Side-chain changes in a nanobody against the toxin RelE

The target is the addiction module toxin RelE from Campylobacterales, possibly a single domain of it: MPFKIQYYPEVFEDLEALSDDEFLEVDAYIEKLKVNPFLVSLPLENLGDNLLSECRKIYIANATIRMVIRVKNNEIQIVELIAVGPRAGGIVYDEAYRRLVDSGIGL

The starting binder is a 119-residue nanobody: EVQLVESGGGLVQPGGSLRLSCAASGFTISSYFMSWVRQAPGKGLEWVSYIRSKSGRTNYADSVKGRFTISRDNSKNTLYLQMNSLRAEDTASYYCARRDPTTGDSDVWGQGTLVTVSS

Predicted complex (target, then binder):
């Protein structure tokens, strides 16, 4: 059974900001995520932050861009796309964390 | 009611040109990522091109890059695909599609317009 993809609301603008080649690569990975997210992503390791520790990452554009996802595989199979953006300075992870904190409030 | 209606397909010789149109109703095309997708006889769907919502930046499959141009006219709420230097392998039904901004899937499709490239 394929996974459904759900974007966090801010991801629409994340995708808008990508270069042409970055977007094509992200889009190709989104299709792979529908089949098996565990084959194409890596777990985020111990940052001392429990919210991010449930997430996974995908390297884009020679590791300059990251996709941050969370896989829910309980009653239905969902991949939540949380953030896409520059890895430099941890920007994408800071945004992912903020969005996870806000998700119980802001839909 | 949300609809996409393609037109402009037909029979053309190799090396020829066609312009496909996709008229949208019930939504504003500049608020969505819009795409062209094609299906050759007996084959699966192949993504051709898209145009982003706000920036209007465009992307193309390698098979059509340099020959096809996606564009839009927001005042007419219409998406276009200019196809130049057509080849036999471009023969397909061409569909325009709207991307759902919460899933990335194409949630609205036209019924397609047939392009046949033959001598």
């Amino acid at each position: 059974m394929p996974f459904k993809i759900q974007y966090y609301p801010e991801v629409f603008e994340d995708l808008e900001a990508l270069s042409d080649d970055e977007f094509l690569e992200v889009d190709a990975y989104i299709e792979k995520l529908k089949v098996n997210p565990f084959l194409v992503s890596l777990p985020l390791e111990n940052l001392g932050d429990n919210l991010l520790s449930e997430c996974r990452k995908i390297y884009i554009a020679n590791a300059t861009i990251r996709m941050v996802i969370r896989v829910k595989n309980n009653e239905i199979q969902i991949v939540e796309l949380i953030a896409v953006g520059p890895r430099a300075g941890g920007i994408v992870y800071d945004e992912a964390y903020r969005r996870l904190v806000d998700s119980g409030i802001g839909l | 009611e949300v609809q996409l209606v393609e037109s402009g397909g037909g029979l053309v010789q190799p090396g020829g040109s066609l312009r496909l149109s996709c008229a949208a109703s019930g939504f504003t095309i500049s608020s969505y990522f819009m795409s062209w997708v094609r299906q050759a006889p007996g084959k699966g769907l192949e993504w051709v091109s898209y145009i982003r919502s706000k920036s209007g930046r465009t992307n193309y499959a390698d098979s059509v890059k340099g020959r096809f141009t996606i564009s839009r006219d927001n005042s007419k709420n219409t998406l276009y695909l200019q196809m130049n230097s057509l080849r036999a392998e471009d023969t397909a039904s061409y569909y325009c599609a709207r991307r759902d901004p919460t899933t990335g899937d194409s949630d609205v499709w036209g019924q397609g317009t047939l392009v046949t490239v033959s001598s």

The site is largely helical, with hydrophobic target residues Phe12, Leu15, Phe23 and Leu24 among charged Glu13, Glu16, Asp20, Asp27 and Lys34. A target strand carrying Ile5, Gln6 and Tyr7 also contributes. Numbering is sequential along each chain, with no antibody scheme.

All structures and binding outcomes here come from prediction, not measurement. Each variant makes one or two changes to the template, the best binder so far, and is compared with it.

1. What does Gly104Tyr in CDR3 do? The variant is predicted to bind more weakly and is set aside. Gly104 only grazes target Tyr7, and with tyrosine there the complex cannot be modelled reliably. The loop may need glycine's small size or backbone freedom.

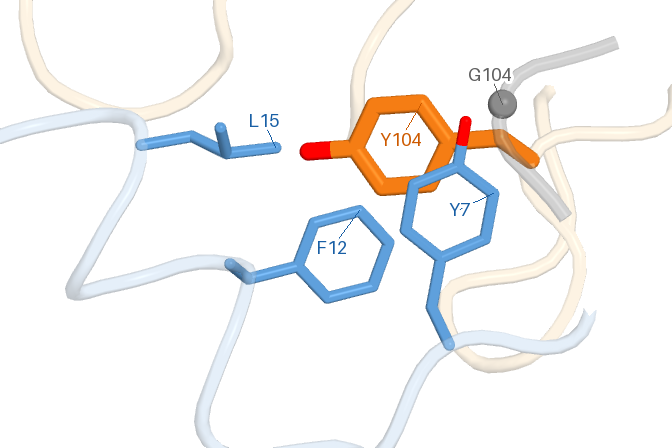
Gly104Tyr with target Tyr7, Phe12 and Leu15; close-ups show the old side chain in gray, the new in orange and target residues in blue. The close-ups each come from a single predicted structure, whose polar contacts are dashed; some don't hold up in repeat predictions, and the text doesn't count them.

2. How does Thr103Ile, next door, fare? Predicted binding is weaker, so the template stays. Thr103 brushes target Ile5 and Tyr7, while the isoleucine variant has no dependable placement. A larger, wholly nonpolar side chain may suit this spot poorly.

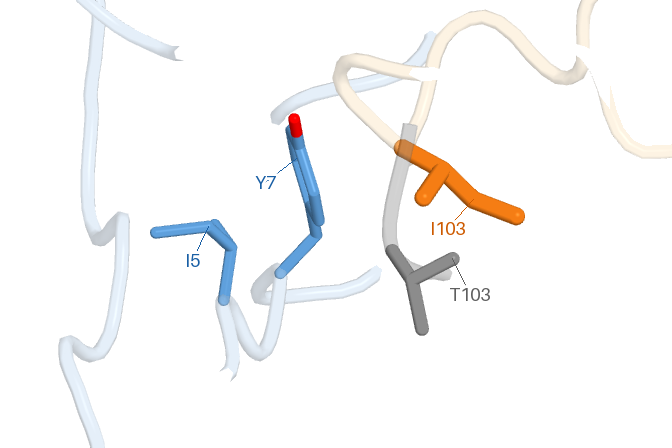
Thr103Ile with target Ile5 and Tyr7.

3. What follows from Phe33Trp/Asn59Thr, in CDR1 and CDR2? This variant is predicted to bind more tightly and becomes the template. Trp33 keeps phenylalanine's contacts with target Phe12, Leu15, Glu16 and Phe23, and its ring NH adds a hydrogen bond to Glu16. Thr59 hydrogen-bonds to target Asp20, whose backbone Asn59 bonded, but leaves Leu24. Target Phe23 now meets binder Arg99 instead of Arg52. Neither change can be credited alone.

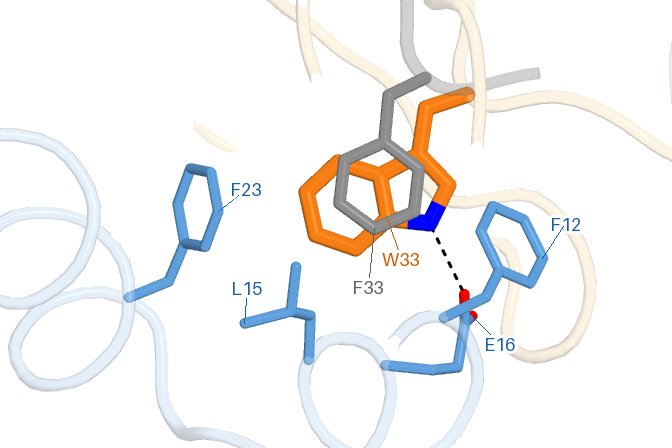
Phe33Trp with target Phe12, Leu15, Glu16 and Phe23.

4. What does Gly104Tyr do on this template? It is again predicted to bind more weakly and is dropped. Glycine's light touch on target Tyr7 gives way to an uncertain complex, suggesting the same local constraint.

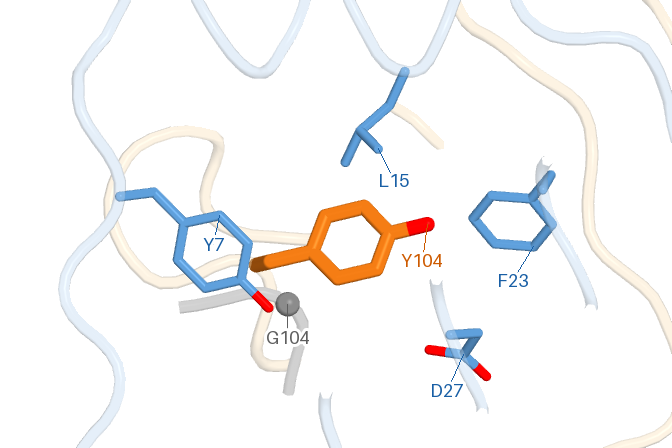
Gly104Tyr with target Tyr7, Leu15, Phe23 and Asp27.

5. What about Trp33His/Thr103Met? Much weaker binding is predicted, and the pair is discarded. No trustworthy arrangement emerges. Histidine offers less surface than tryptophan to target Phe12, Leu15 and Phe23, while methionine adds length beside target Ile5 and Tyr7. Either could be responsible.

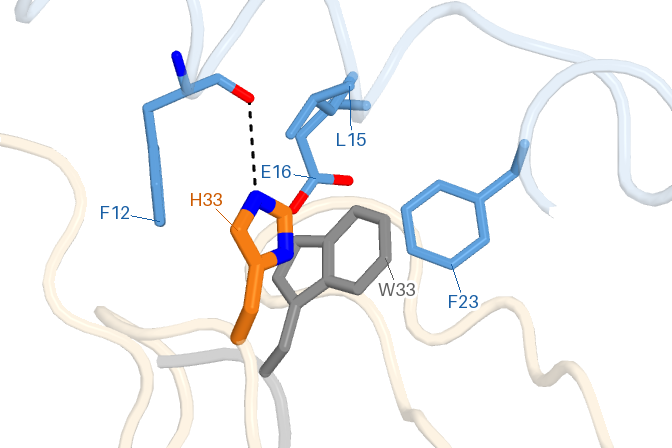
Trp33His with target Phe12, Leu15, Glu16 and Phe23.

6. How does Pro101Arg in CDR3 compare? It is predicted to bind more tightly and is carried forward. Arginine lies against target Phe12, as proline did, and binder Arg99 loses contact with target Phe23. The contacts do not explain the gain, though a freer backbone or positive charge near an acidic surface might contribute.

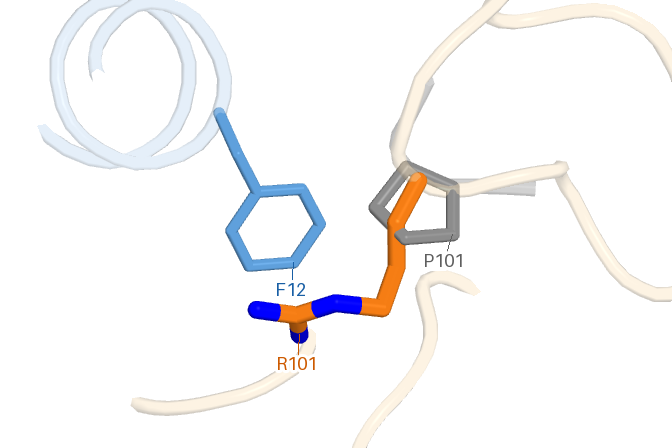
Pro101Arg with target Phe12.

7. What is the effect of Trp33Ser? The variant is predicted to bind far more weakly, so Trp33 stays. Tryptophan covers target Phe12, Leu15 and Phe23 and hydrogen-bonds to Glu16, whereas serine leaves the binder's position unresolved. This isolated change suggests that the hydrophobic patch needs a large ring.

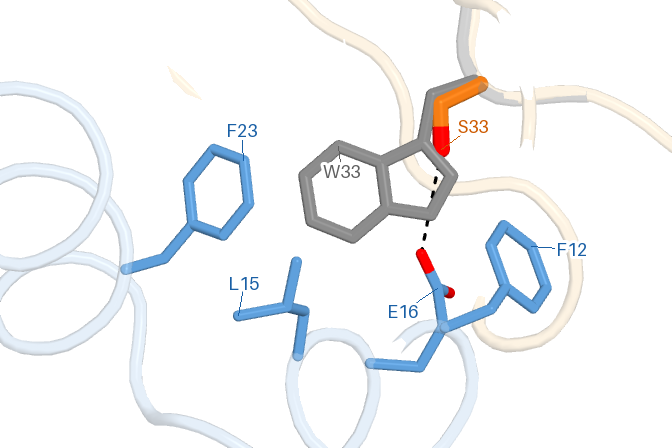
Trp33Ser with target Phe12, Leu15, Glu16 and Phe23.

8. Where does Asp105Glu in CDR3 lead? Predicted binding is about the same, and Asp105 is retained. Both acids form a salt bridge with target Lys34. The longer glutamate also approaches the like-charged target Glu31, with no evident net cost.

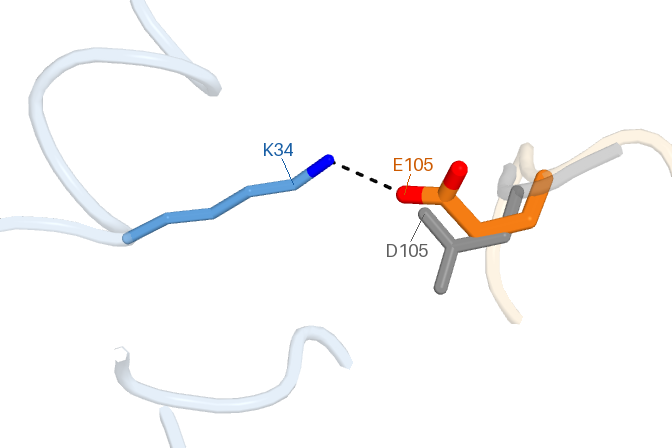
Asp105Glu with target Lys34.

9. And Asp105Gly? This one is predicted to bind more weakly and is not kept. The salt bridge to target Lys34 disappears, and glycine makes no lasting contact. Together with the glutamate result, this suggests that charge matters more than length here.

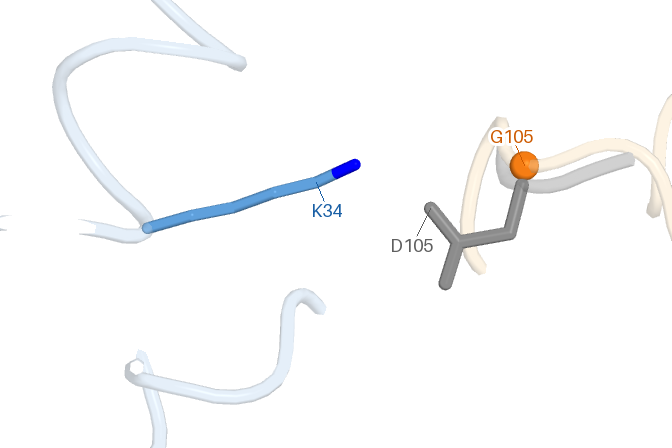
Asp105Gly with target Lys34.

10. What does Ser31Asp in CDR1 bring? It leaves predicted binding essentially unchanged, and the template stands. Serine and aspartate both merely skim target Phe12, so the new charge seems to find no partner.

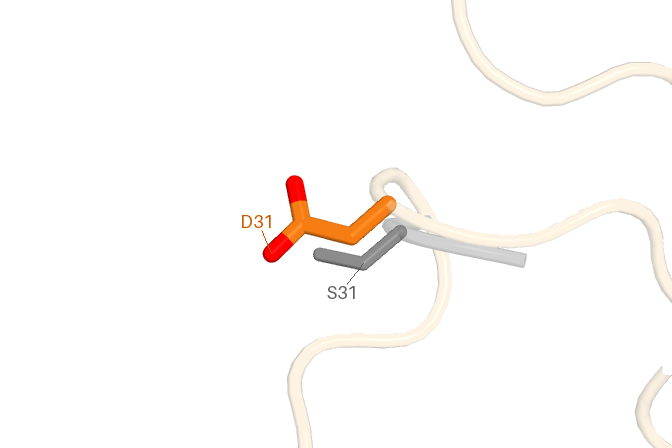
Ser31Asp, with no target residue near enough to draw.

11. How does Ser55His/Gly104Leu, in CDR2 and CDR3, perform? It is predicted to bind much more weakly and is rejected. Ser55 hydrogen-bonds to target Glu16 through both backbone and side chain, and Gly104 sits lightly by target Tyr7. With both enlarged, the model finds no convincing fit. Leucine may share tyrosine's difficulty at 104, but the effect of His55 cannot be separated out.

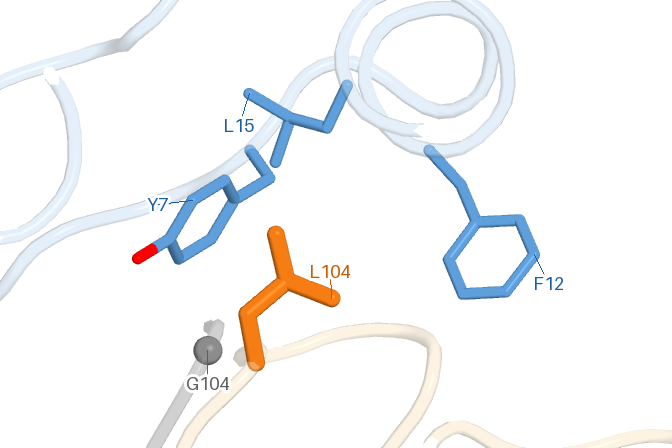
Gly104Leu with target Tyr7, Phe12 and Leu15.

12. What happens with Ser31Phe? The prediction shows no real difference in binding, so Ser31 remains. Even this large ring makes only glancing contact with target Phe12. Position 31 appears to lie at the interface's margin.

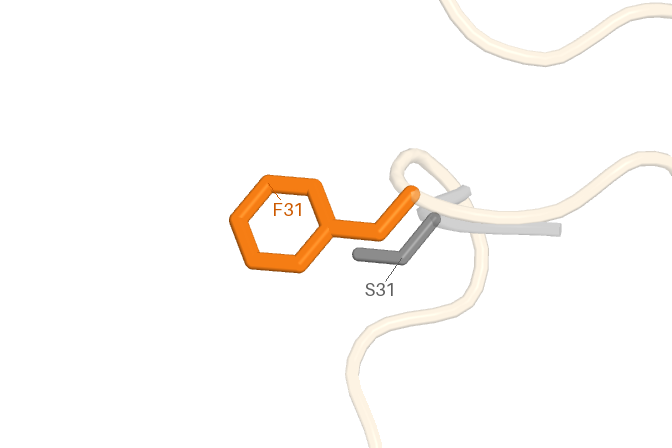
Ser31Phe, with no target residue near enough to draw.

13. What comes of Arg52Lys in CDR2? Lysine is predicted to bind more weakly, and arginine stays. Arg52 hydrogen-bonds to the backbone of target Leu15, Glu16, Leu18 and Ser19, at the end of a helix, and forms a salt bridge with Asp20. Lysine rests against Glu16 and keeps the bonds to Glu16 and Leu18, but loses the others and the bridge. Its single amino group probably cannot span what arginine's broad guanidinium does.

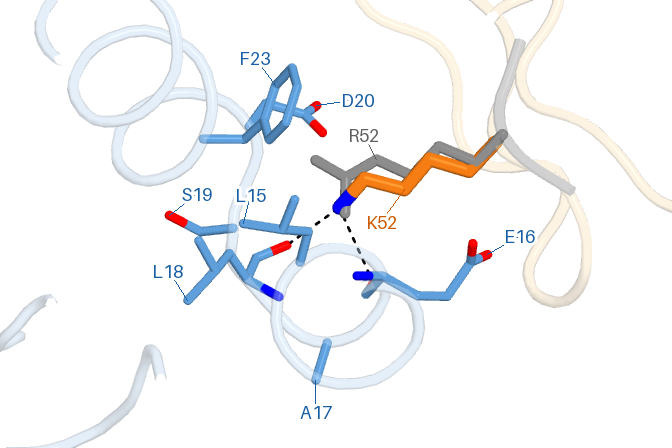
Arg52Lys with target Leu15, Glu16, Ala17, Leu18, Ser19, Asp20 and Phe23.

14. How does Arg99Ser/Arg101Leu in CDR3 turn out? The pair is predicted to bind far more weakly and is abandoned. In the template, Arg99 pairs with target Asp27 and Arg101 leans on target Phe12. The variant has no reliable modelled complex. Losing the salt bridge is a plausible cause, but the two changes are confounded.

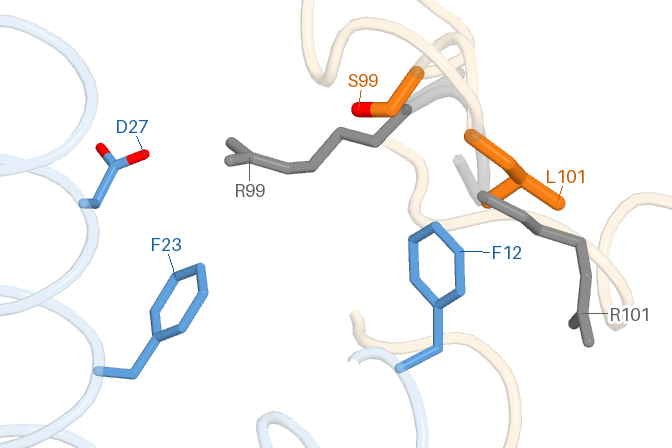
Arg99Ser/Arg101Leu with target Phe12, Phe23 and Asp27.

15. What results from Thr103Tyr? Predicted binding is much weaker, and Thr103 is kept. Threonine lightly meets target Ile5, Gln6 and Tyr7, while tyrosine yields no credible docking. Every replacement tried here is larger, so space beside the strand may be limited.

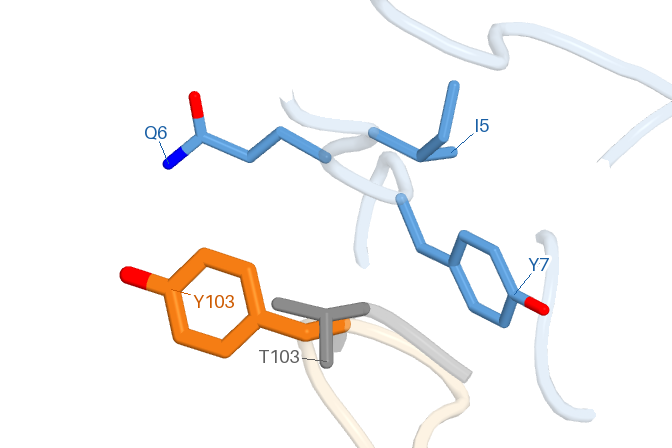
Thr103Tyr with target Ile5, Gln6 and Tyr7.

16. What does Tyr50Ser/Arg99Gln, in CDR2 and CDR3, do? It is predicted to bind more weakly, leaving the template unchanged. Ser50 loses tyrosine's contact with target Phe23. Gln99 gives up the salt bridge to target Asp27 and only grazes target Tyr7. Binder Thr59 also loses its hydrogen bond to target Asp20. The cost cannot be divided between the changes.

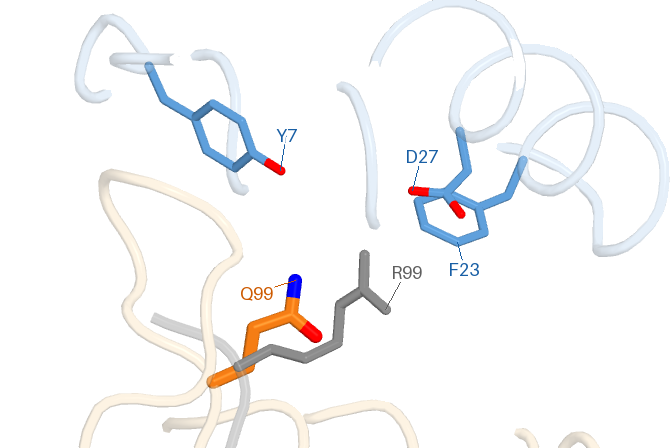
Arg99Gln with target Tyr7, Phe23 and Asp27.

17. How does Arg99Leu fare alone? Weaker binding is predicted, so Arg99 stays. Leucine cannot pair with target Asp27 and finds no other stable contact. This supports a role for the salt bridge, which every replacement at 99 removes.

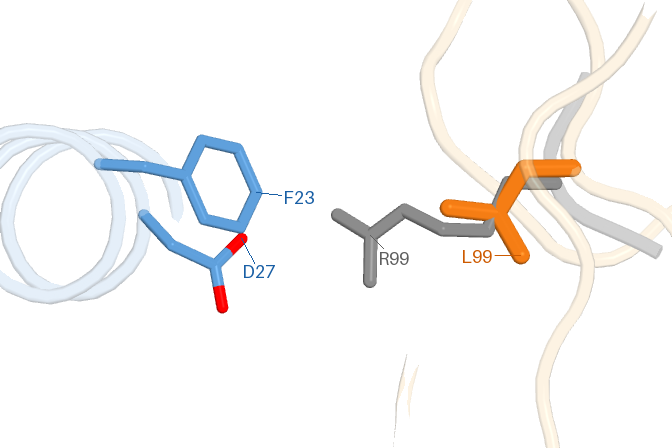
Arg99Leu with target Phe23 and Asp27.

18. What is the outcome of Tyr50Leu? The variant is predicted to bind much more tightly and becomes the template. Leucine keeps the contact with target Phe23. Binder Trp33 now reaches target Tyr7 and binder Arg52 regains Phe23, although Thr59 loses its hydrogen bond to target Asp20. A smaller hydrophobic side chain may let its neighbours settle closer while still touching Phe23, which serine did not.

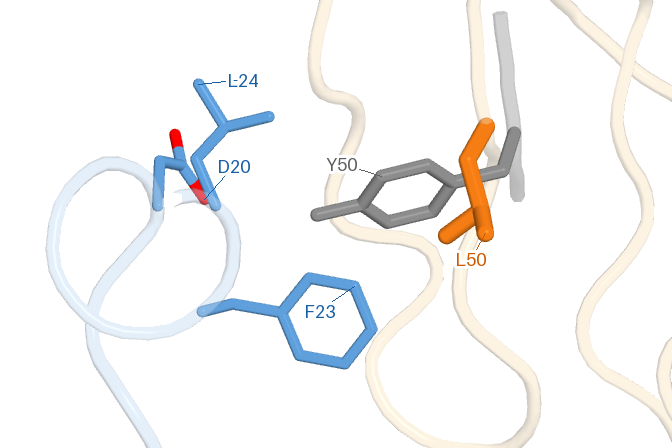
Tyr50Leu with target Asp20, Phe23 and Leu24.

The best design overall carries Phe33Trp/Tyr50Leu/Asn59Thr/Pro101Arg. It has a confidently modelled interface and is predicted to bind much more tightly than the starting nanobody.

Its sequence is: EVQLVESGGGLVQPGGSLRLSCAASGFTISSYWMSWVRQAPGKGLEWVSLIRSKSGRTTYADSVKGRFTISRDNSKNTLYLQMNSLRAEDTASYYCARRDRTTGDSDVWGQGTLVTVSS

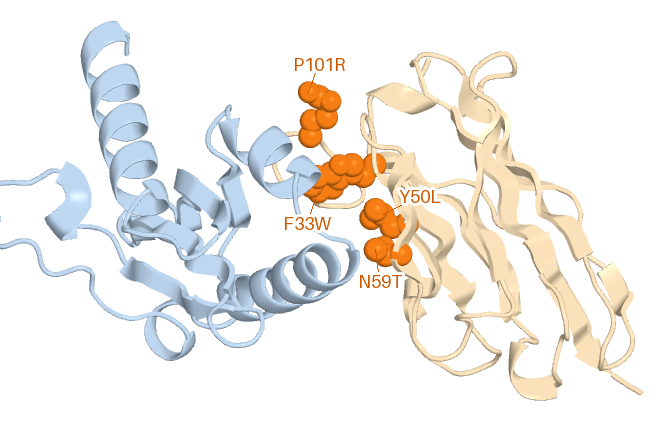
The whole final complex, with the target pale blue, the binder pale orange and side chains that differ from the start as orange spheres.

Against this target, the predictions favor hydrophobic cover bordered by matched charges. Binder position 33 suits a large aromatic, with tryptophan spanning target Tyr7, Phe12, Leu15 and Phe23 while bonding to Glu16. Position 50 favors leucine over tyrosine against target Phe23. The polar anchors are binder Arg52 at the target's helix end and Asp20, Arg99 opposite target Asp27, and either acid at 105 opposite target Lys34. Arginine is preferred to proline at 101, for unclear reasons, while Thr59 is supported only alongside Trp33.

Other modelled contacts are never tested singly. Binder Trp47 meets target Leu24, residues 53 to 55 hydrogen-bond to target Glu16, and Thr102 bonds to the target strand. Binder Lys54 and Arg57 pair with target Glu13 and Asp20, respectively.

Position 31 tolerates both changes tried but gains nothing. The predictions argue against a small side chain at 33, lysine at 52, removing the charge at 99 or 105, and adding bulk at 103 or 104, even though those two residues have little contact with the target.